Changes to a nanobody modeled against a bacterial Fic family protein

Target, a bacterial Fic family protein: MILLKVCKGEMSRQELMKKLKLKGRDNFNRLYLKPALKNQYLERTIADKPNSRLQKYRLTHLGKSLISYNHLRRSCSKRGELV

Starting nanobody, numbered sequentially along the chain: QVQLQESGGGLVQAGGSLRLSCAGSGRISDLYVVAWFRQAPGKEREFVSSINIGSGYLVYRDSVKGRFTIARDNAANAVYLQMNSLKPEDTAVYYCAAPPRTDFNLYWGQGTQVTVSS

Co-folded model of the target and the binder:
């Protein structure tokens, strides 16, 4: 859950780990990234090259739904902000 | 552990309507989100719609906006997907999926077939 809340737009693994204040890449992959990808909360921006050094990650529609808190549709003035 | 069951699928002519229902073994209030996905033969499973149970926030894929409506039915303890103006390209097995509030794992139903004939 916390991984989804820190993902803004498209972010690299390093950027996500920095936001979560995590230093262990293997633990991050096992405990945060792989579960989020498996459950389709997060998706790769470069789907055909899973190990690309240019790889970034973004929320799926489902991932956005999990972290969204807005009983009414958000107005245009609050574009890009999720609660 | 969550068990989900879809119902309401069937055969319908283009332009017609169907209403799918997703019921769980427990209370819908125990879920974070309820989502609908679909998978046509030879295609990857794709997101259709979701409702956040706590906030009521709705999401639709672009191709179904204005035709499909997702809503929670508290009296039936279910989430439904109202599908109007159906097109042959909506033909697929429709799955509901949800994570419980206590667990990040996405749990899936068995699926219900929707077939839209021209």
């Amino acid at each position: 859950m916390i991984l989804l809340k820190v993902c803004k737009g498209e972010m690299s693994r390093q950027e996500l780990m920095k936001k979560l204040k995590l230093k262990g890449r293997d633990n991050f992959n096992r405990l945060y990234l792989k579960p989020a990808l498996k459950n389709q909360y997060l998706e790769r921006t470069i789907a055909d090259k899973p190990n690309s050094r240019l790889q970034k990650y973004r929320l799926t529609h489902l991932g956005k739904s999990l972290i969204s808190y807005n009983h009414l549709r958000r107005s245009c003035s609050k574009r890009g902000e999720l609660v | 552990q969550v068990q989900l069951q879809e119902s309401g699928g069937g055969l319908v002519q283009a332009g017609g309507s169907l209403r799918l229902s997703c019921a769980g073994s427990g209370r819908i209030s125990d879920l974070y989100v309820v989502a609908w996905f679909r998978q046509a033969p030879g295609k990857e499973r794709e997101f259709v719609s979701s409702i956040n149970i706590g906030s009521g926030y709705l999401v639709y894929r672009d191709s179904v906006k204005g035709r499909f409506t997702i809503a929670r039915d508290n009296a039936a303890n279910a989430v439904y997907l109202q599908m109007n103006s159906l097109k042959p390209e909506d033909t697929a097995v429709y799955y509901c999926a949800a994570p419980p509030r206590t667990d990040f794992n996405l749990y899936w139903g068995q699926g219900t077939q929707v077939t839209v004939s021209s």

All structures and binding outcomes here are predictions from computer models of the complex, not measurements.

1. The first step combines V33I in CDR1 with Y57R in CDR2. Binder Val33 rests on Ser65 and Leu66 of a target helix, and Tyr57 on nearby Ser68. Following these changes, the target is predicted to be bound less well than by the starting design, which remains the current lead. The model gives no reliable placement, so the added bulk and the added charge cannot be judged separately.

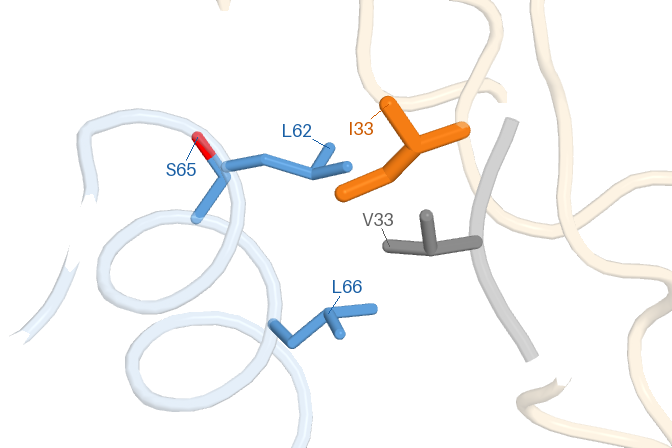
V33I beside target Leu62, Ser65 and Leu66, with the old side chain gray, the new one orange and target residues blue. Throughout, dashed lines are the polar contacts of just the one model drawn; some don't hold up in repeat predictions, and the text doesn't count them.

2. Y32I replaces a CDR1 ring lying against target Met1 and Leu66. F104Y alters a CDR3 residue that touches Met1 and hydrogen-bonds through its backbone to target Tyr41. Carrying both, the binder is predicted to bind better and becomes the current lead. Ile32 keeps only Leu66, Tyr104 preserves its predecessor's contacts, and binder Val33 moves from Ser65 to Leu62. A compact aliphatic group may suit Leu66, but neither change is isolated.

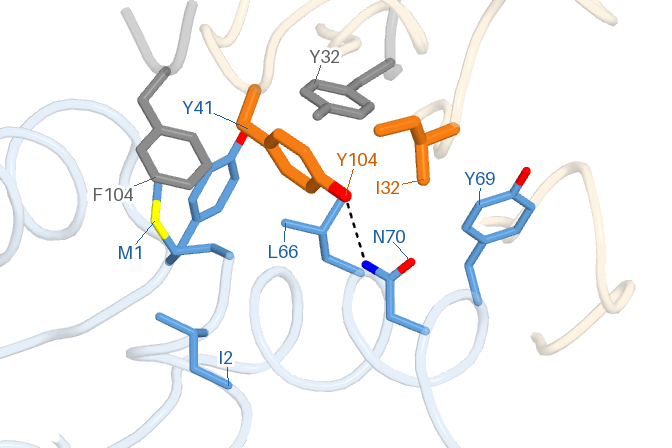
F104Y and Y32I near target Met1, Tyr41, Leu66 and Tyr69.

3. This step makes I51Y and V59L in CDR2 and L106Y in CDR3. Ile51 grazes target Ser65 and Val59 meets His61, while Leu106 contacts Asn39 and Leu62 and bonds to Asn39 through its backbone. The predicted result is a large setback, and the changes are dropped. No dependable complex emerges. All three side chains grow, so crowding is a plausible cause.

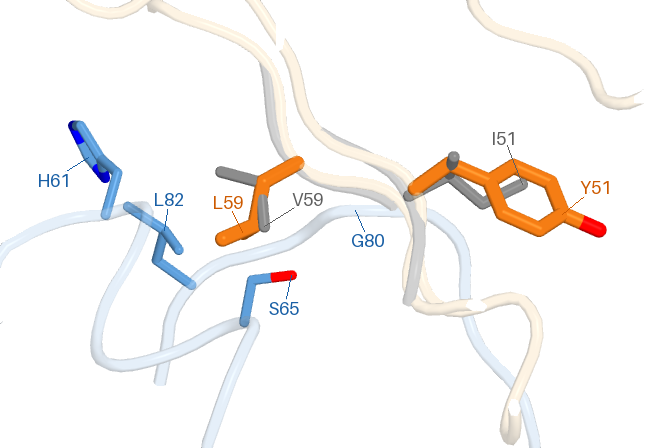
V59L and I51Y near target His61 and Ser65, with the variant laid onto the earlier design's pose.

4. G54L, S55G and Y57R all fall in CDR2. Gly54 has no lasting contact, Ser55 hydrogen-bonds to target Ser68, and Tyr57 lies on Ser65 and Ser68. When introduced together, they improve predicted binding and are carried forward. The binder shifts: Leu54 reaches target Tyr69 and Leu72, while Gly55 and Arg57 hold no steady contact. Binder Ala35 gains Leu62 and Phe37 gains Gln40, although Ser50 loses its bond to Ser65. Leucine's new hydrophobic contact may outweigh the lost bonds, but the credit belongs to the set.

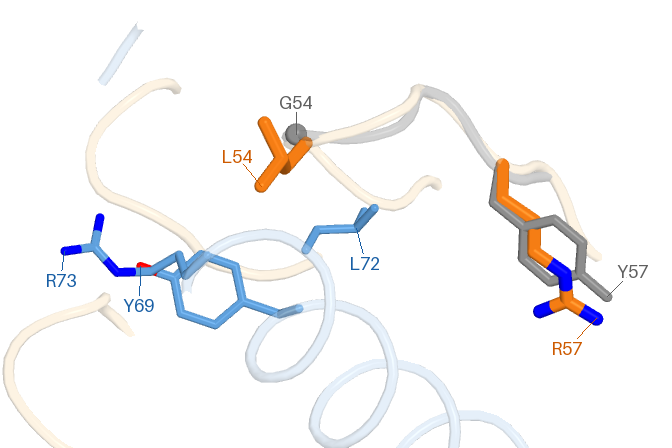
Y57R and G54L with target Tyr69, Leu72 and Arg73, the old binder laid onto the new pose.

5. V33L lengthens the CDR1 side chain that now sits on target Leu62 and Ser65. Following this change, the target is expected to be bound better, and the variant becomes the current lead. Leu33 keeps the same partners, but CDR2 adjusts. Binder Asn52 switches its hydrogen bond to the backbone of Ser65, Arg57 also bonds to Ser65, and Leu54 reaches Arg73. Leucine's reach may seat the helix more favorably against that loop.

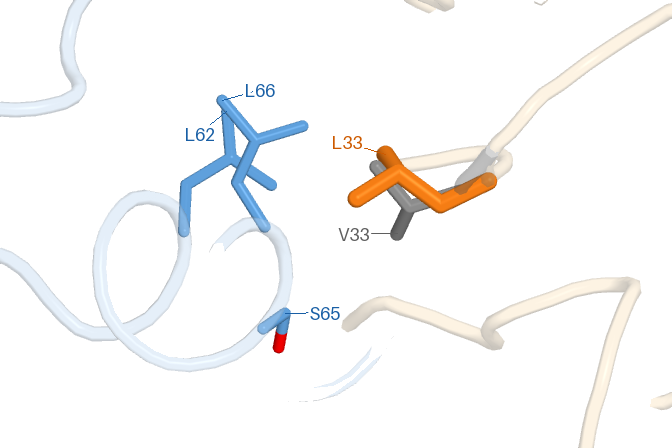
V33L beside target Leu62, Ser65 and Leu66.

6. R101I and N105Q alter CDR3, where Arg101 only brushes target Tyr69 and Asn105 hydrogen-bonds to Asn39. Carrying the pair, the binder is predicted to bind worse than the current lead, which stays. Ile101 settles on Tyr69, but Gln105 makes only glancing contact with Asn39 and Tyr41. Binder Ile32 also leaves Leu66, and Asn52 trades the Ser65 backbone for its side chain. The new packing apparently does not repay these losses.

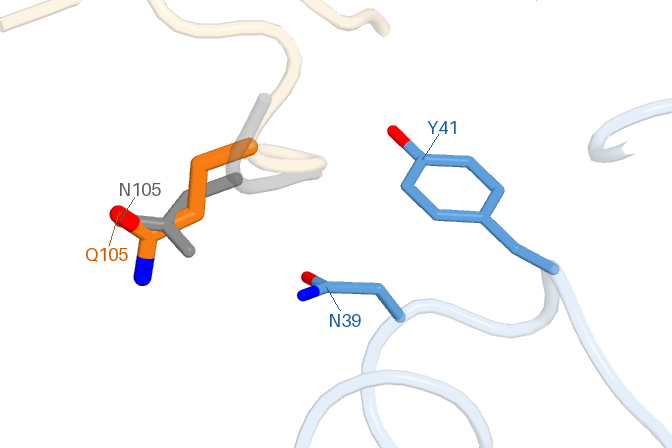
N105Q beside target Asn39 and Tyr41.

7. L33Y, L54F and Y104R affect all three CDRs. Leu33 contacts target Leu62 and Ser65, and Leu54 contacts Tyr69, Leu72 and Arg73. Tyr104 covers Met1 and Leu66 while its backbone bonds to Tyr41. The computed outcome is a large setback, and none is kept. The binder finds no convincing position. Two rigid rings and a charge on largely hydrophobic surfaces could each contribute.

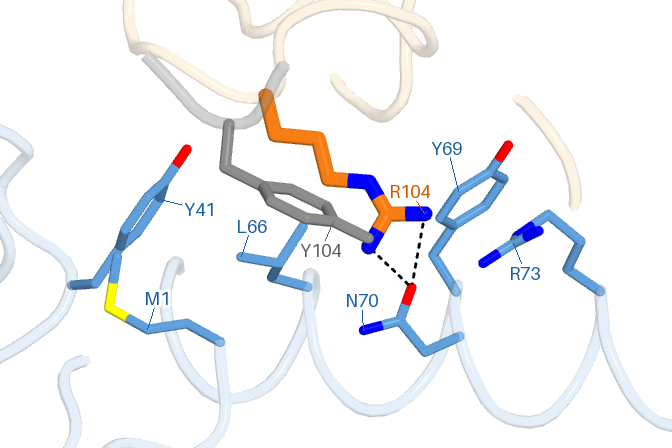
Y104R with target Met1, Tyr41, Leu66 and Tyr69.

8. The next step makes L33F, R57V and Y104W. Leu33 lies on target Leu62 and Ser65, Arg57 touches and bonds to Ser65, and Tyr104 spans Met1, Leu66 and Tyr41. When introduced into this binder, the changes greatly impair predicted binding and are discarded. Phe33 spreads onto Leu66 and Tyr69, but binder Ile32 and Trp104 both lose Leu66. Val57 makes no steady contact, and the Asn52 bond to Ser65 disappears. The larger rings may gain surface by displacing their neighbors.

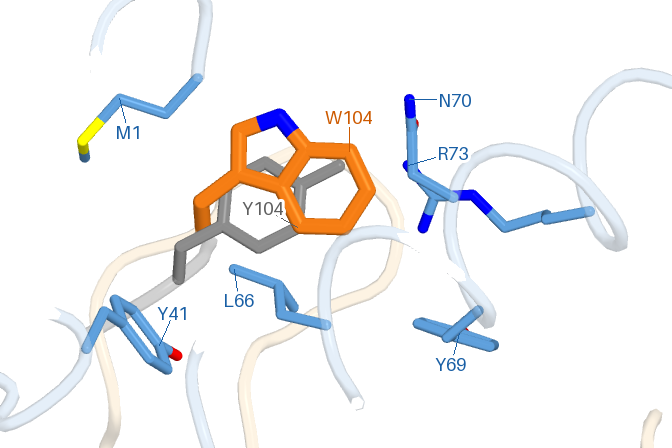
Y104W with target Met1, Tyr41, Leu66 and Tyr69.

9. L54Y replaces the CDR2 leucine resting on target Tyr69, Leu72 and Arg73. Following this change, the target is predicted to be bound far less well, so Leu54 stays. Tyr54 keeps Tyr69 and Leu72 and exchanges Arg73 for Leu82, while binder Asn52 and Arg57 lose their bonds to Ser65. The long, flat ring probably moves CDR2 out of register with the helix.

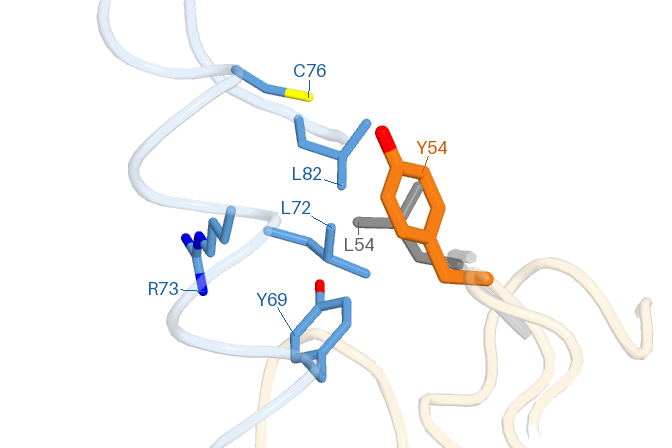
L54Y among target Tyr69, Leu72, Arg73 and Leu82.

10. I32L accompanies two reversions, L33V and Y104F. Ile32 touches target Leu66 and Tyr69, Leu33 touches Leu62 and Ser65, and Tyr104 meets Met1, Leu66 and Tyr41. Carrying these changes, the binder is expected to bind far worse, and the current lead is unchanged. No trustworthy arrangement is found. Undoing the gain from step 5 probably contributes, although the other changes may matter too.

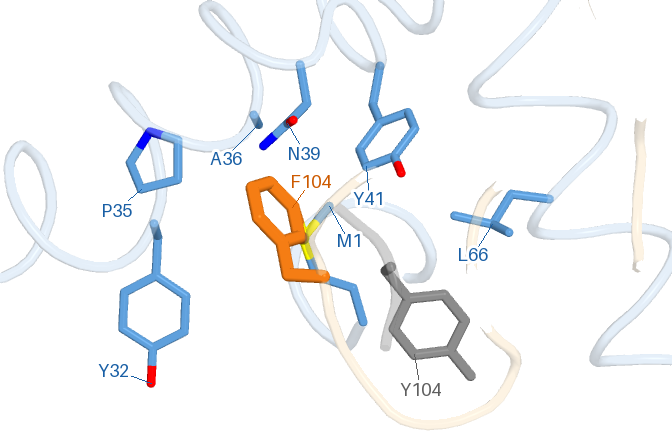
Y104F near the target's Met1, Asn39, Tyr41 and Leu66.

11. L33I substitutes an isomer for the CDR1 leucine on target Leu62 and Ser65. The predicted outcome is a large setback, and leucine is retained. Ile33 touches the same residues, yet binder Asn52 and Arg57 lose their Ser65 bonds and Leu54 loses Arg73, the very contacts gained in step 5. Like valine, isoleucine branches next to the backbone, which in this background may seat CDR2 less well.

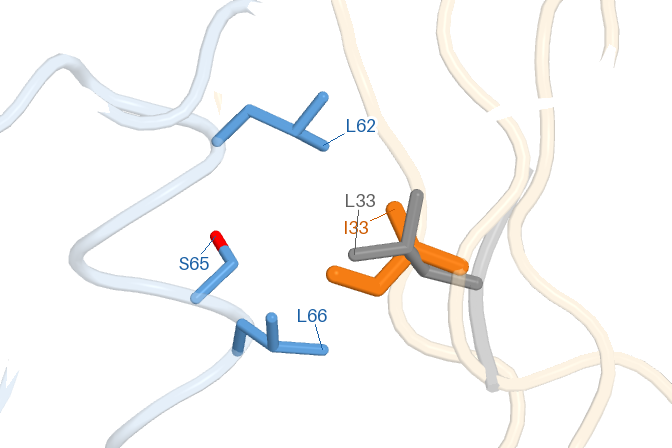
L33I beside target Leu62, Ser65 and Leu66.

12. L33I is now paired with P99V in CDR3. Leu33 contacts target Leu62 and Ser65, while Pro99 just reaches Tyr41. When introduced together, the changes leave predicted binding about the same, and the current lead stays. Ile33 adds Leu66, binder Arg57 bonds to the backbone of target Lys64, and Val99 still only skims Tyr41. Comparison with step 11 suggests that P99V offsets the cost of isoleucine. Its own contacts do not explain this, though removing proline may relax the loop.

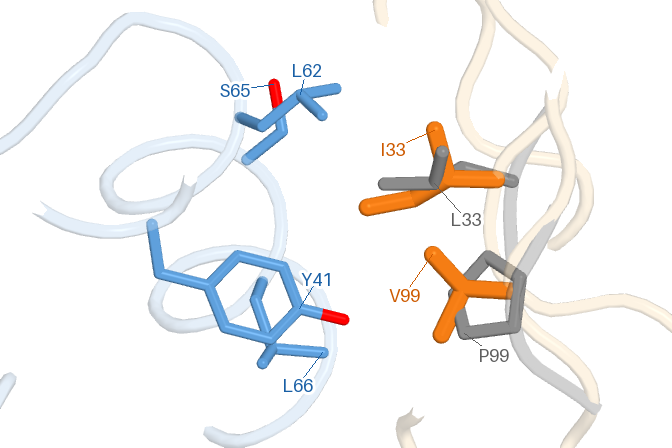
L33I and P99V with target Tyr41, Leu62, Ser65 and Leu66.

13. This step combines G55R in CDR2 with R101Q and Y104L in CDR3. Gly55 and Arg101 lie at the margins of target Leu72 and Tyr69, respectively, while Tyr104 engages Met1, Leu66 and Tyr41. Following these changes, the target is predicted to be bound far less well, and they are set aside. The complex is too uncertain to assign contacts. Losing glycine's flexibility or the ring at 104 could be responsible.

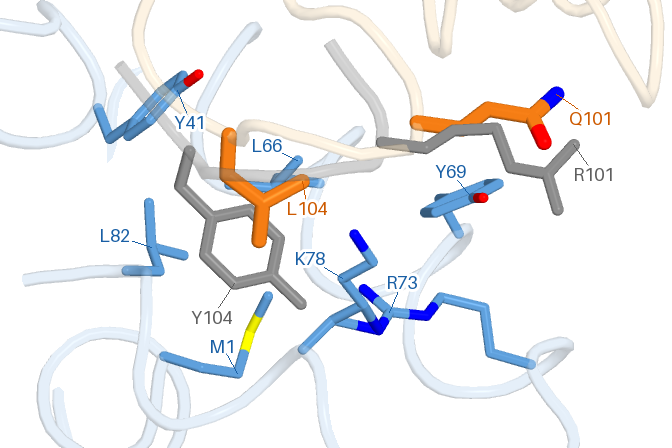
Y104L and R101Q near target Met1, Tyr41, Leu66 and Tyr69.

14. I32L and L106Y alter CDR1 and CDR3. Ile32 rests on target Leu66 and Tyr69. Leu106 fits against Asn39, Gln40 and Leu62, with a backbone bond to Asn39. Carrying both, the binder is predicted to bind far worse, and neither is adopted. Again there is no reliable placement. Tyrosine may be too large for the space at 106, but here, as in step 3, it is not tested alone.

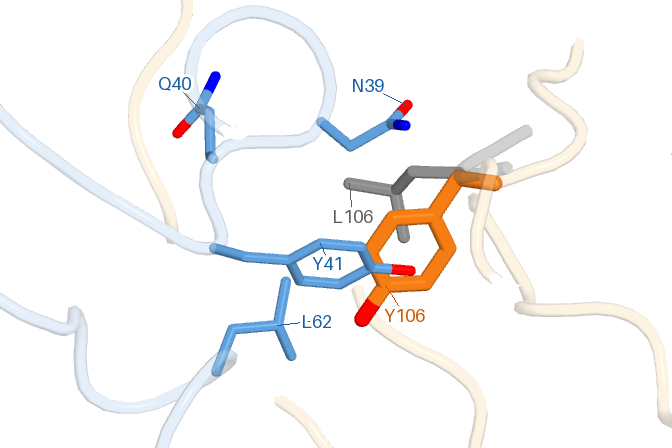
L106Y with target Asn39, Gln40, Tyr41 and Leu62.

15. I32N makes the CDR1 contact with target Leu66 and Tyr69 polar, and Y104F removes the hydroxyl from the ring beside Met1, Leu66 and Tyr41. The computed result is a large setback, leaving the current lead in place. Phe104 keeps its contacts, but Asn32 loses Tyr69. Binder Leu54 also loses Leu72, and Arg57 moves from Ser65 to Ser68. An amide is probably a poor match for this hydrophobic patch, though a role for the hydroxyl is not excluded.

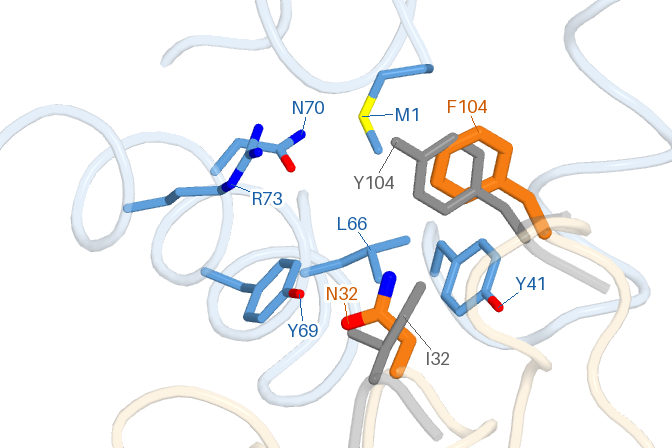
Y104F and I32N near target Met1, Tyr41, Leu66 and Tyr69.

16. S50H enlarges a CDR2 residue that lightly touches target Leu62 and Ser65. When introduced into this binder, it sharply impairs predicted binding, and serine is kept. The binder adopts a different pose, with His50 stacked against and hydrogen-bonded to target Tyr69. The ring likely lacks room in the original arrangement, and the new bond does not compensate.

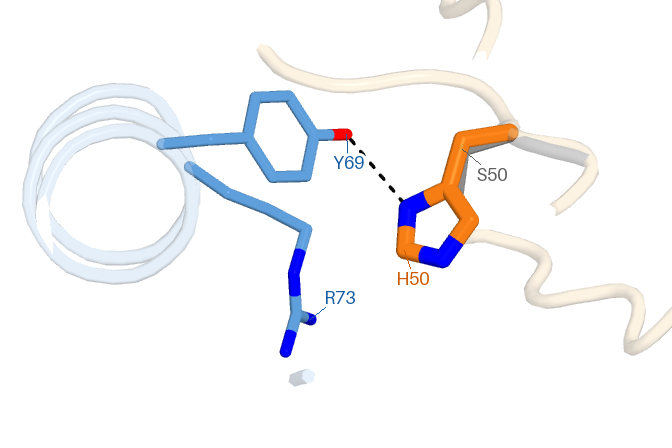
S50H with target Tyr69 and Arg73, the old binder laid onto the new pose.

17. P99V, T102S and N105Q all lie in CDR3. Pro99 grazes target Tyr41, Thr102 has no lasting contact, and Asn105 hydrogen-bonds to Asn39. Following these changes, the target is predicted to be bound better, and the variant becomes the current lead. Val99 now presses on Tyr41, Ser102 stays free, and Gln105 keeps the Asn39 bond, unlike in step 6. Binder Arg101 and Tyr104 gain Tyr69, and Phe47 regains Leu62. A better-seated loop would agree with step 12, although no single change is isolated here.

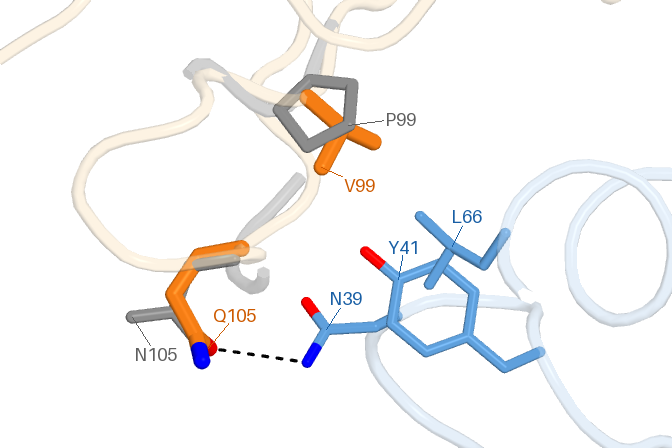
N105Q and P99V with target Asn39, Tyr41 and Leu66.

The best design overall is that of step 17, carrying Y32I, V33L, G54L, S55G, Y57R, P99V, T102S, F104Y and N105Q. Its interface is modeled with confidence, and it is predicted to bind far better than the start.

Final sequence: QVQLQESGGGLVQAGGSLRLSCAGSGRISDLILVAWFRQAPGKEREFVSSINILGGRLVYRDSVKGRFTIARDNAANAVYLQMNSLKPEDTAVYYCAAVPRSDYQLYWGQGTQVTVSS

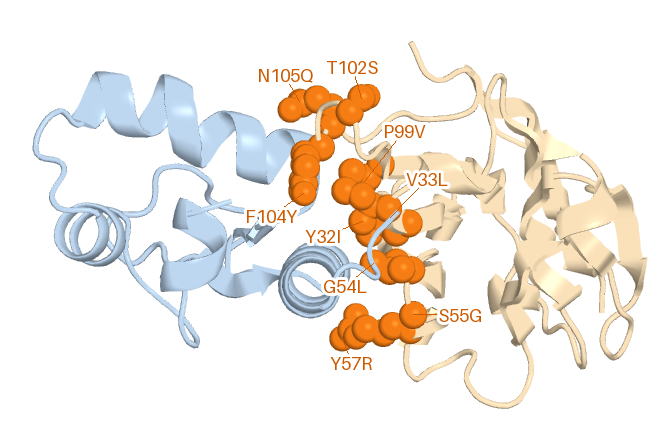
The final complex, with the target pale blue, the binder pale orange and side chains that differ from the start as orange spheres.

The predictions favor medium-sized aliphatic side chains along the target helix from His61 to Arg73. The clearest preferences are binder Leu33 against Leu62 and Leu54 against Tyr69, Leu72 and Arg73. Ile32 covers target Leu66 and Tyr69, while binder Phe37, Phe47 and Val59 enclose the His61 and Leu62 end. A small residue at 50 is favored, and the binder's Asn52 bond to the Ser65 backbone is missing from several weaker variants.

Around target Asn39 to Tyr41, the favored arrangement has backbone hydrogen bonds from binder Tyr104 and Leu106, an amide at 105 facing Asn39, and valine at 99 against Tyr41. The Tyr104 ring also covers Leu66 and Tyr69.

The models argue against tyrosine at 54, histidine at 50, and isoleucine at 33 while Pro99 remains. Rings at 33 or 106, replacements for Ile32 and replacements for Tyr104 also fare poorly, though only in combinations. Overall, the predictions favor side chains that fit without displacing their neighbors over larger ones that merely touch more of the target.